User: The target is the DUF4907 domain-containing protein from Chitinophaga.

Target sequence: MIKITKQRVFMIAGLLLLATILFQGWQRQQSAPAKMAVTGNIRLEPYAIGAGWGYRVYVNDRRFINQDQVPALSGKHVFANRDEAMRVGNLVVEKIRHQELPYVTIAELQALQVSAAVKE

Starting nanobody, numbered sequentially: QVQLQESGGGLVQAGGSLRLSCAASGSISNFLSIDWDRQAPGKQRELVATILFNGSTNYADSVKGRFTISRDNAKNTVYLQMNSLKPEDTAVYYCNALSFYRGQPLEQYWGQGTQVTVSS

Predicted complex (target, then binder):
């Protein structure tokens, strides 16, 4: 006959409890919802709005940005033409591809010759 | 892994208001966007509102003027204020985020959803 002390029973029960907690943690991680893959499928398109232009950025066909105004400026300014919208949109996409938050500064708007930003 | 938890859903009479909350398990200051989507029974999930990293917002036409998305970075929480509710607004509302979490490529993270029911 094998004698098992109370201390050995507590030790075994403790190890089994820890193993159960660790196994459940690993199972929860294994069962986590699949991430939506987003890399490499960034699409930029211009669109007409009012008398001017804006741009949209899509990630895996889900609309991420709907930019109907020149960013960083006070007031409501549309891009004057398609090329201005696309130049700023391309800057935004390039920052996203480099894993940066795609803030646009007034200096960047001026460097891209966005007409609303170059008037002082 | 980002975890998102919605709350604030429930039953409300038409014309009433609700405020949904989406609590994140980590800092939201580095999220590219946080969205609210909704899905009514038998319908496709639709994008309702978006708030970007820079605070810019966008809304579906069906909710524009009635719903307001906002965020509190200190609380790692995003809100959807829903006013002038209609029976058509009845749906499960999902919070979701687009982020460069842990240096990985862009990924979309979803909450579990909260039920909103608007009675006539």
């Amino acid at each position: 006959m094998i004698k098992i002390t109370k201390q050995r029973v507590f030790m075994i029960a403790g190890l089994l409890l820890l193993a159960t907690i660790l196994f459940q943690g690993w199972q929860r991680q294994q069962s986590a919802p699949a991430k939506m893959a987003v890399t490499g499928n960034i699409r930029l398109e211009p669109y007409a709005i009012g008398a001017g232009w804006g741009y949209r950025v899509y990630v895996n066909d889900r609309r991420f940005i709907n930019q109907d105004q020149v960013p960083a400026l006070s007031g409501k300014h549309v891009f004057a033409n398609r090329d201005e919208a696309m130049r700023v949109g391309n800057l935004v996409v390039e920052k996203i591809r480099h894993q940066e938050l795609p803030y646009v500064t007034i200096a960047e708007l001026q460097a891209l010759q966005v007409s609303a930003a170059v008037k002082e | 892994q980002v975890q998102l938890q919605e709350s604030g859903g429930g039953l409300v009479q038409a014309g009433g208001s609700l405020r949904l909350s989406c609590a994140a398990s980590g800092s939201i200051s580095n999220f590219l966007s946080i969205d609210w989507d909704r899905q009514a029974p038998g319908k496709q999930r639709e994008l309702v509102a978006t708030i970007l990293f820079n605070g810019s917002t966008n809304y579906a036409d069906s909710v524009k003027g009635r719903f307001t998305i906002s965020r509190d970075n200190a609380k790692n929480t995003v809100y959807l204020q829903m006013n002038s509710l209609k029976p058509e607004d009845t749906a499960v509302y999902y919070c979701n985020a687009l982020s460069f979490y842990r240096g990985q490529p862009l990924e979309q993270y979803w909450g579990q959803g909260t039920q909103v029911t608007v009675s006539s």

Expert: Every structure and outcome here comes from computational prediction, not measurement.

User: In the binder's CDR3, Asn96 only grazes target Arg62. Should p.Asn96Asp bind worse than the starting design?

Expert: Yes, it is predicted to bind worse. Asp96 forms a salt bridge with Arg62, but binder Asp35 and Asp37 already pair with that arginine, so a third carboxylate may crowd it with negative charge.

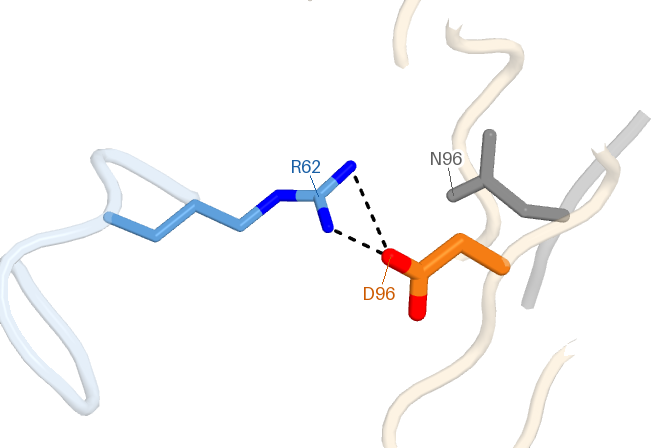
The p.Asn96Asp site and target Arg62, with the old side chain gray, the new one orange and the target blue. In every panel, a dashed line is a polar contact in that particular model; the description keeps to bonds found in a majority of the models.

User: Binder Pro105, in CDR3, rests against target Thr39. Is p.Pro105Asn tolerated without loss of predicted affinity?

Expert: Yes, predicted affinity even improves, and this becomes the working design. The contacts don't explain it: Asn105 finds no lasting partner, and binder Leu106 and Glu107 lose polar bonds to target Val38 and Lys35. Removing proline's rigid ring may let the loop settle more comfortably.

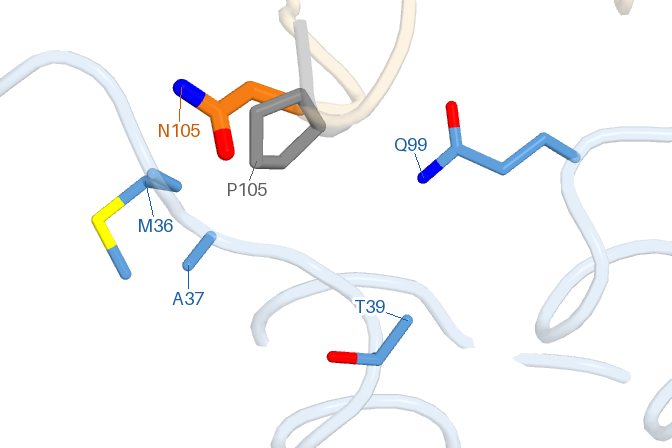
The p.Pro105Asn site with target Met36, Ala37, Thr39 and Gln99.

User: Binder Asp35, in CDR1, makes a salt bridge with target Arg62. Does p.Asp35Glu hurt or help?

Expert: It hurts predicted binding badly. Glu35 keeps the salt bridge, but binder Asn96 loses its current hydrogen bond to Arg62, and Trp110 loses contact with it too. The longer side chain probably disturbs a closely fitted arrangement around the arginine.

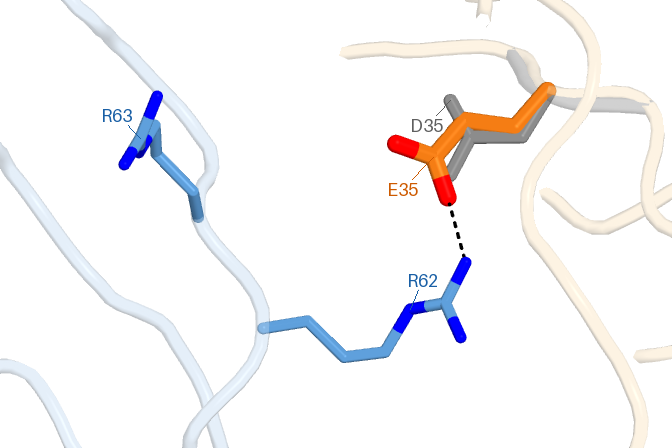
An overlay for p.Asp35Glu with target Arg62 and Arg63.

User: Binder Phe53, in CDR2, lies against target Leu101, Pro102 and Tyr103. Does p.Phe53Tyr strengthen the hold?

Expert: No, modelled binding gets weaker. Tyr53 keeps those contacts and adds a hydrogen bond to the Pro102 backbone, but neighboring binder Asn54 leaves Tyr103, and Asn96 loses its bond to Arg62. Accommodating the hydroxyl may cost more than it returns.

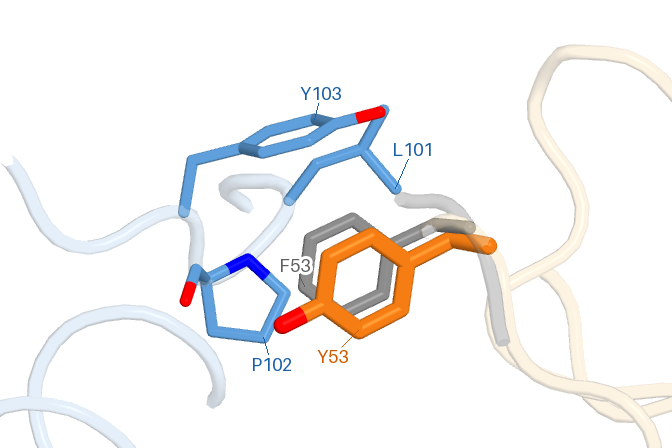
The p.Phe53Tyr site with target Leu101, Pro102 and Tyr103.

User: Binder Gln108, in CDR3, just brushes target Arg62. Should p.Gln108Asp bind worse than the working design?

Expert: Yes, far worse in the prediction. Asp108 forms a salt bridge with target Arg63, and the binder shifts position. The new charge pair seems to come at the expense of the overall fit.

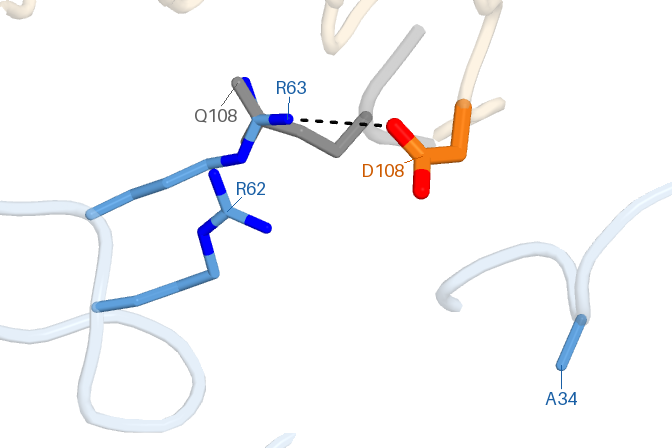
The p.Gln108Asp site with target Ala34, Arg62 and Arg63.

User: Binder Tyr101, in CDR3, has no consistent target contact. Is p.Tyr101Ser tolerated?

Expert: Yes, and computed affinity rises, so it joins the working design. Ser101 hardly reaches target Gln99, but binder Phe100 now meets target Leu101, Asn105 hydrogen bonds to Gln99 through backbone, and Tyr94 touches target Ala32. Shedding an unused ring probably helps its neighbors seat themselves.

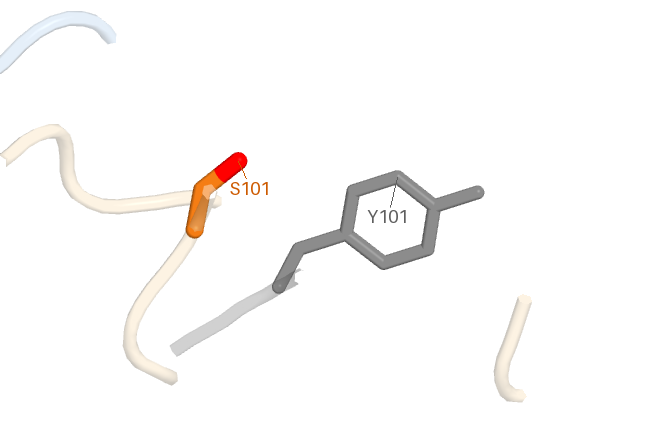
An overlay for p.Tyr101Ser, with no target residue near enough to draw.

User: Binder Ser33, in CDR1, contacts target Phe64, and Asn58, in CDR2, hydrogen bonds to target Asn66. Do p.Ser33Glu and p.Asn58Ser together hurt or help?

Expert: They hurt predicted binding greatly. Glu33 still touches Phe64, Ser58 has no regular partner, and the binder moves. A charge beside the aromatic ring or the lost hydrogen bond could be responsible.

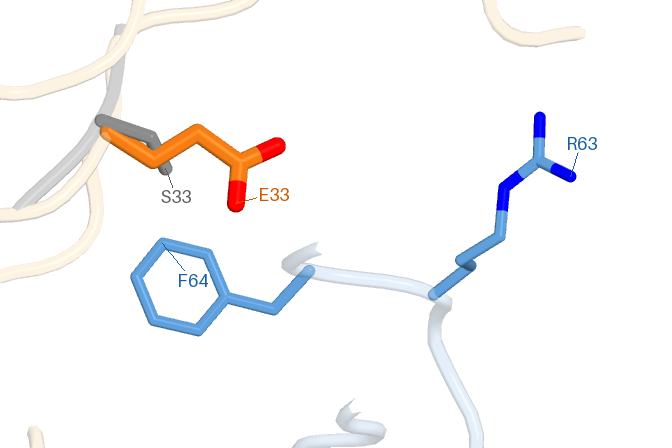
An overlay for p.Ser33Glu with target Arg63 and Phe64.

User: Binder Asp35 pairs with target Arg62, and Asn58 with target Asn66. Does combining p.Asp35Thr and p.Asn58Ile strengthen binding?

Expert: No, predicted binding is much weaker, and the binder cannot be placed reliably. Threonine cannot make the salt bridge, nor isoleucine the side-chain hydrogen bond, but their shares of the loss are unknown.

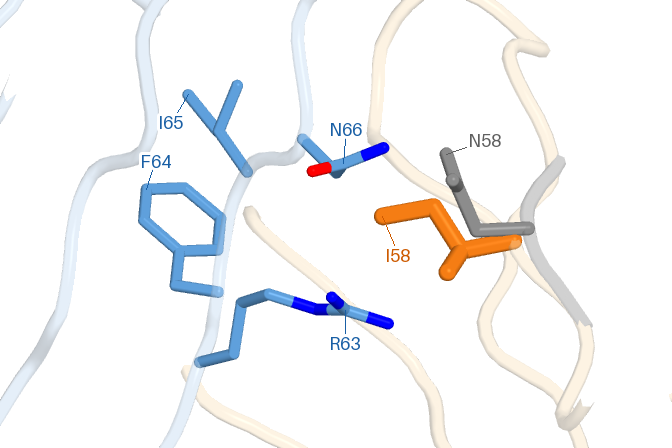
The p.Asn58Ile site, overlaid on the earlier pose, with target Arg63, Phe64, Ile65 and Asn66.

User: Binder Phe31, in CDR1, skims target Leu101, while Asn58 bonds to target Asn66. Should p.Phe31Arg with p.Asn58Lys bind worse?

Expert: Yes, the pair is expected to bind worse. Arg31 stays peripheral, Lys58 trades the hydrogen bond for a salt bridge with target Asp68, and binder Tyr94 and Trp110 leave target Ala32 and Pro33. Each variant replacing Asn58 has fared poorly, though always with a second mutation that might be the cause.

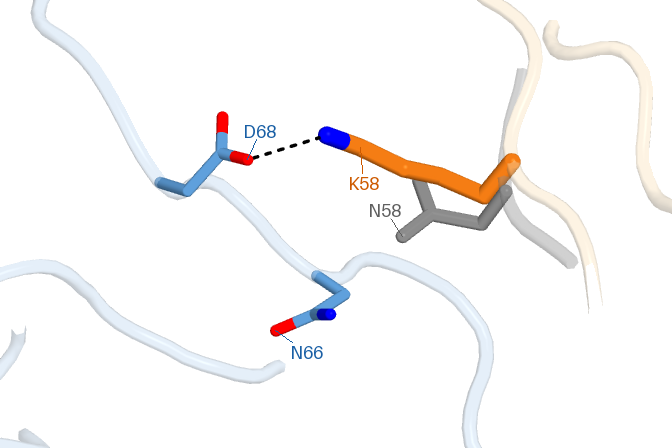
The p.Asn58Lys site with target Asn66 and Asp68.

User: Binder Phe31 skims target Leu101, and Glu107, in CDR3, sits against target Ala37. Are p.Phe31Leu and p.Glu107Ala tolerated together?

Expert: Yes, predicted affinity improves, and both enter the working design. Neither new side chain makes much contact. However, the backbone hydrogen bond of binder Gln108 moves from target Met36 to Ala37, Tyr109 meets Met36, and Leu32 reaches target Leu101. CDR3 may align better with the target strand, though neither mutation can be credited alone.

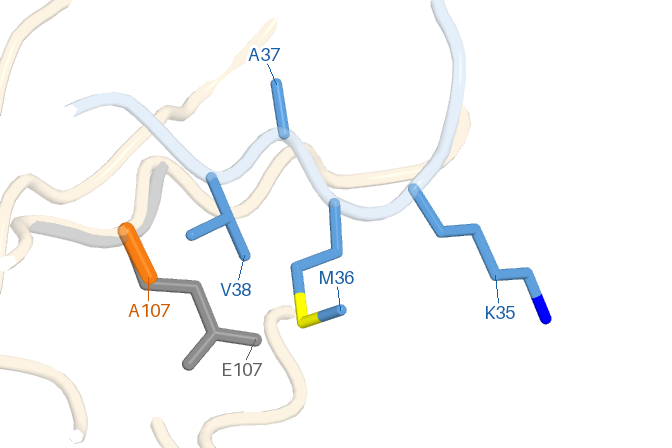
The p.Glu107Ala site with target Lys35, Met36, Ala37 and Val38.

User: Binder Tyr109, in CDR3, leans on target Met36. Does p.Tyr109Val hurt or help?

Expert: Neither: predicted binding is about the same, and the working design keeps tyrosine. Val109 still touches Met36, joined by binder Gln1, so a smaller hydrophobic group appears sufficient.

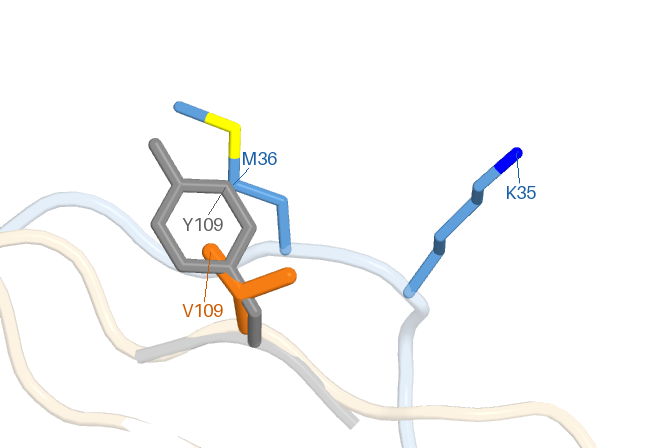
The p.Tyr109Val site with target Lys35 and Met36.

User: Binder Asn96 hydrogen bonds to target Arg62. Does p.Asn96Lys strengthen the hold?

Expert: No, modelled binding falls sharply. Lys96 puts a positive charge near Arg62, probably repelling it, and contacts with target Pro33, Thr39 and Leu101 are lost elsewhere. Since aspartate also did worse, a neutral polar residue seems to suit this position.

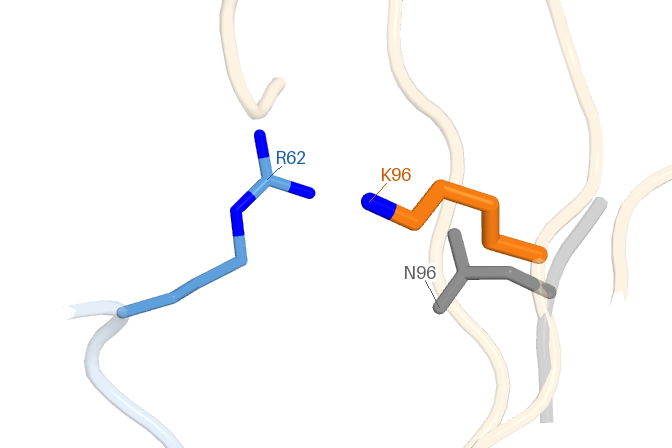
The p.Asn96Lys site with target Arg62.

User: Binder Leu106, in CDR3, nestles among target Ile42, Val59 and Ile96, and pairs backbones with Thr39. Should p.Leu106Gln bind worse?

Expert: Yes, far worse by prediction, with no dependable placement of the binder. A polar amide is probably a poor match for that cluster of aliphatic side chains.

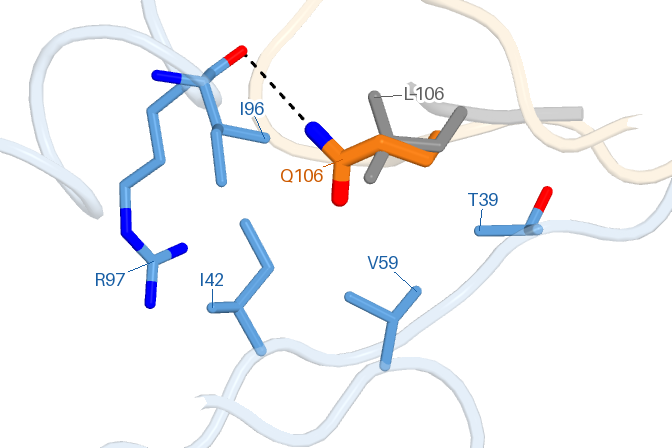
The p.Leu106Gln site with target Thr39, Ile42, Val59, Ile96 and Arg97.

User: Binder Leu32, in CDR1, touches target Phe64, Leu101 and Pro102. Is p.Leu32Tyr tolerated?

Expert: No, much of the predicted affinity is lost. The binder adopts a different pose, with Tyr32 keeping only Pro102. The ring is probably too bulky for the space leucine fills.

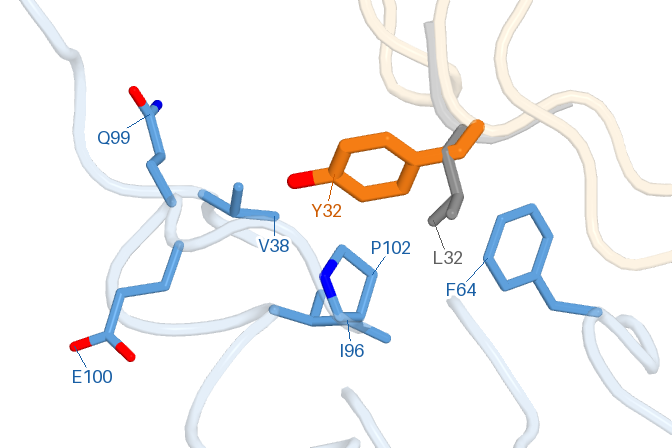
An overlay for p.Leu32Tyr with target Val38, Phe64, Ile96, Gln99, Glu100 and Pro102.

User: Does p.Leu106Tyr, replacing the binder leucine that contacts target Ile42, Val59 and Ile96, hurt or help?

Expert: It hurts computed binding severely. The binder shifts, and Tyr106 lies against target Tyr103, having left the aliphatic cluster and lost the Thr39 backbone bond. Taken with glutamine, this suggests the site needs both leucine's nonpolar character and its size.

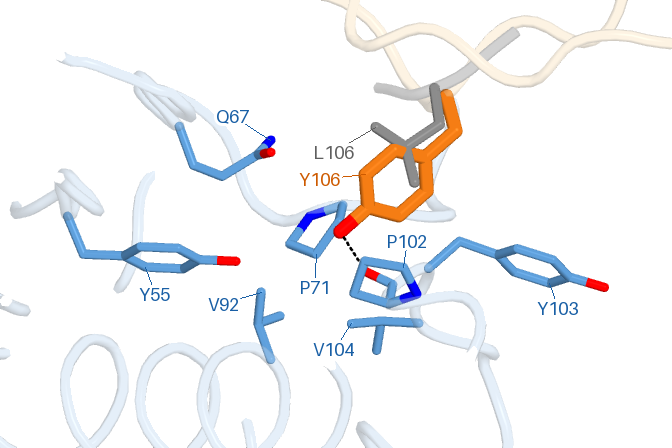
An overlay for p.Leu106Tyr with target residues including Pro102, Tyr103 and Val104.

User: Does p.Leu32Val, at the binder's contact with target Phe64, Leu101 and Pro102, strengthen binding?

Expert: No, predicted binding is far weaker, and no trustworthy pose emerges. Valine is hydrophobic but may be too short to span those residues. As tyrosine also did badly, shape appears to matter here.

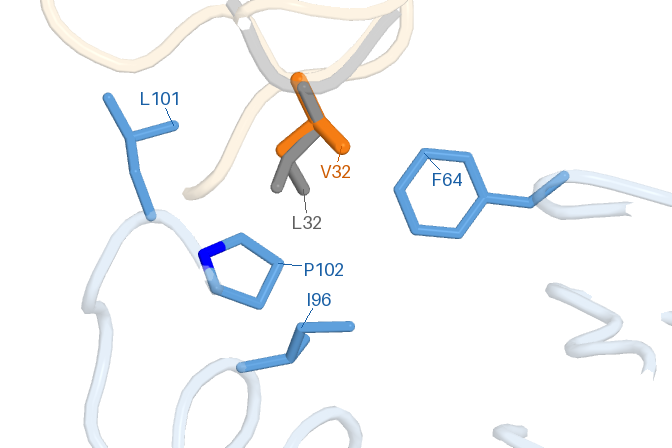
The p.Leu32Val site, overlaid on the earlier pose, with target Phe64, Ile96, Leu101 and Pro102.

User: Binder Asn105 now touches target Val38 and Thr39 and bonds through backbone to Gln99, while Gln108 pairs backbones with target Ala37. Should p.Asn105Gly with p.Gln108Tyr bind worse?

Expert: Yes, the prediction is worse. Both backbone bonds survive, and Tyr108 reaches target Val59 and Arg62. But Gly105 gives up Val38 and Thr39, binder Asn96 loses Arg62, and framework Arg45 and Tyr94 leave target Pro33. Either a looser loop or crowding at Arg62 could account for it.

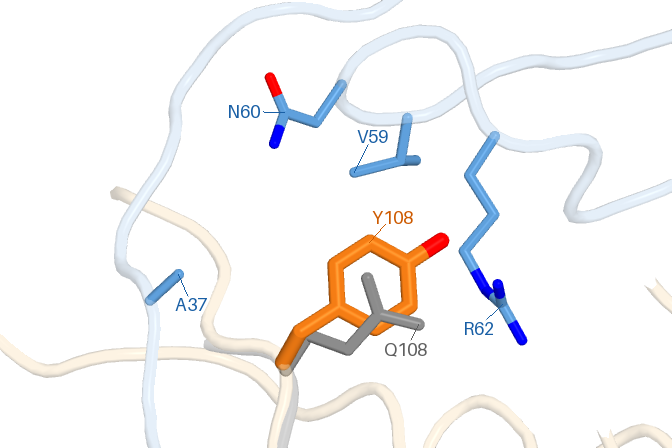
An overlay for p.Gln108Tyr with target Ala37, Val59, Asn60 and Arg62.

User: Binder Ser33 contacts target Phe64, and Asn105 contacts target Val38, Thr39 and Gln99. Are p.Ser33Gly and p.Asn105Glu tolerated together?

Expert: No, predicted affinity drops steeply. Gly33 scarcely meets Phe64, and Glu105 keeps Val38 and Gln99 but loses Thr39. Again binder Asn96 loses Arg62, and Arg45 and Tyr94 leave target Pro33. Either mutation might unsettle the fit.

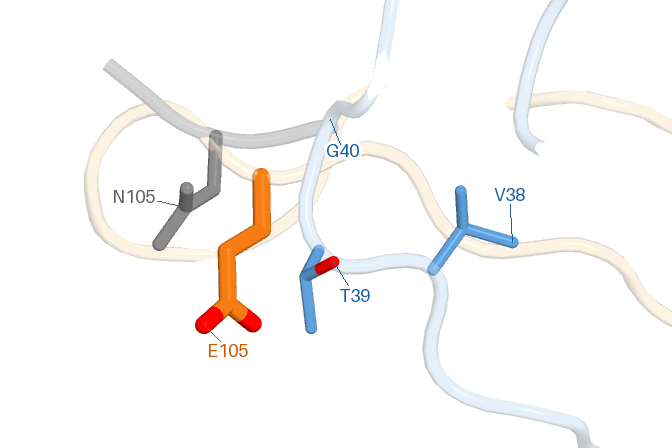
The p.Asn105Glu site with target Val38, Thr39 and Gly40.

User: Which design is best overall, and what does this target want from a binder?

Expert: The best carries p.Phe31Leu, p.Tyr101Ser, p.Pro105Asn and p.Glu107Ala. It is predicted to bind far better than the start, with a confidently modelled interface.

Final sequence: QVQLQESGGGLVQAGGSLRLSCAASGSISNLLSIDWDRQAPGKQRELVATILFNGSTNYADSVKGRFTISRDNAKNTVYLQMNSLKPEDTAVYYCNALSFSRGQNLAQYWGQGTQVTVSS

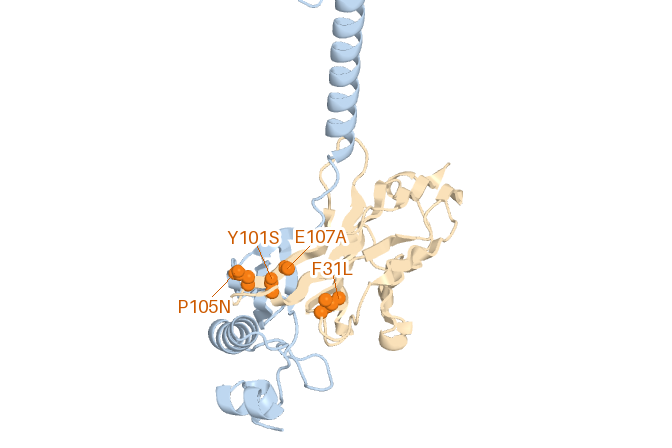
The final complex, with the target pale blue, the binder pale orange and the changed side chains as orange spheres.

The predictions favor two closely fitted leucines: binder Leu32 against target Phe64, Leu101 and Pro102, and Leu106 among target Ile42, Val59 and Ile96. Binder Phe53 covers target Leu101 to Tyr103, preferably without a hydroxyl, while Leu52, Leu98 and Phe100 extend the hydrophobic contact. Around target Arg62, they favor short acidic residues at binder positions 35 and 37 and a neutral asparagine at 96.

They also favor backbone pairing of binder Leu106, Gln108 and Trp110 with target Thr39, Ala37 and Lys35. The gains came from changes at the edge of this interface, including asparagine at binder position 105 and serine at 101. Position 109 accepts valine or tyrosine, and keeping Ser33 and Asn58 is prudent, though neither was changed alone.

The predictions disfavor resizing either key leucine, a polar residue at 106, a longer acid at 35, either charge at 96 and aspartate at 108. No variant that added a salt bridge improved predicted binding, so preserving the existing fit appears to matter more than adding charge pairs.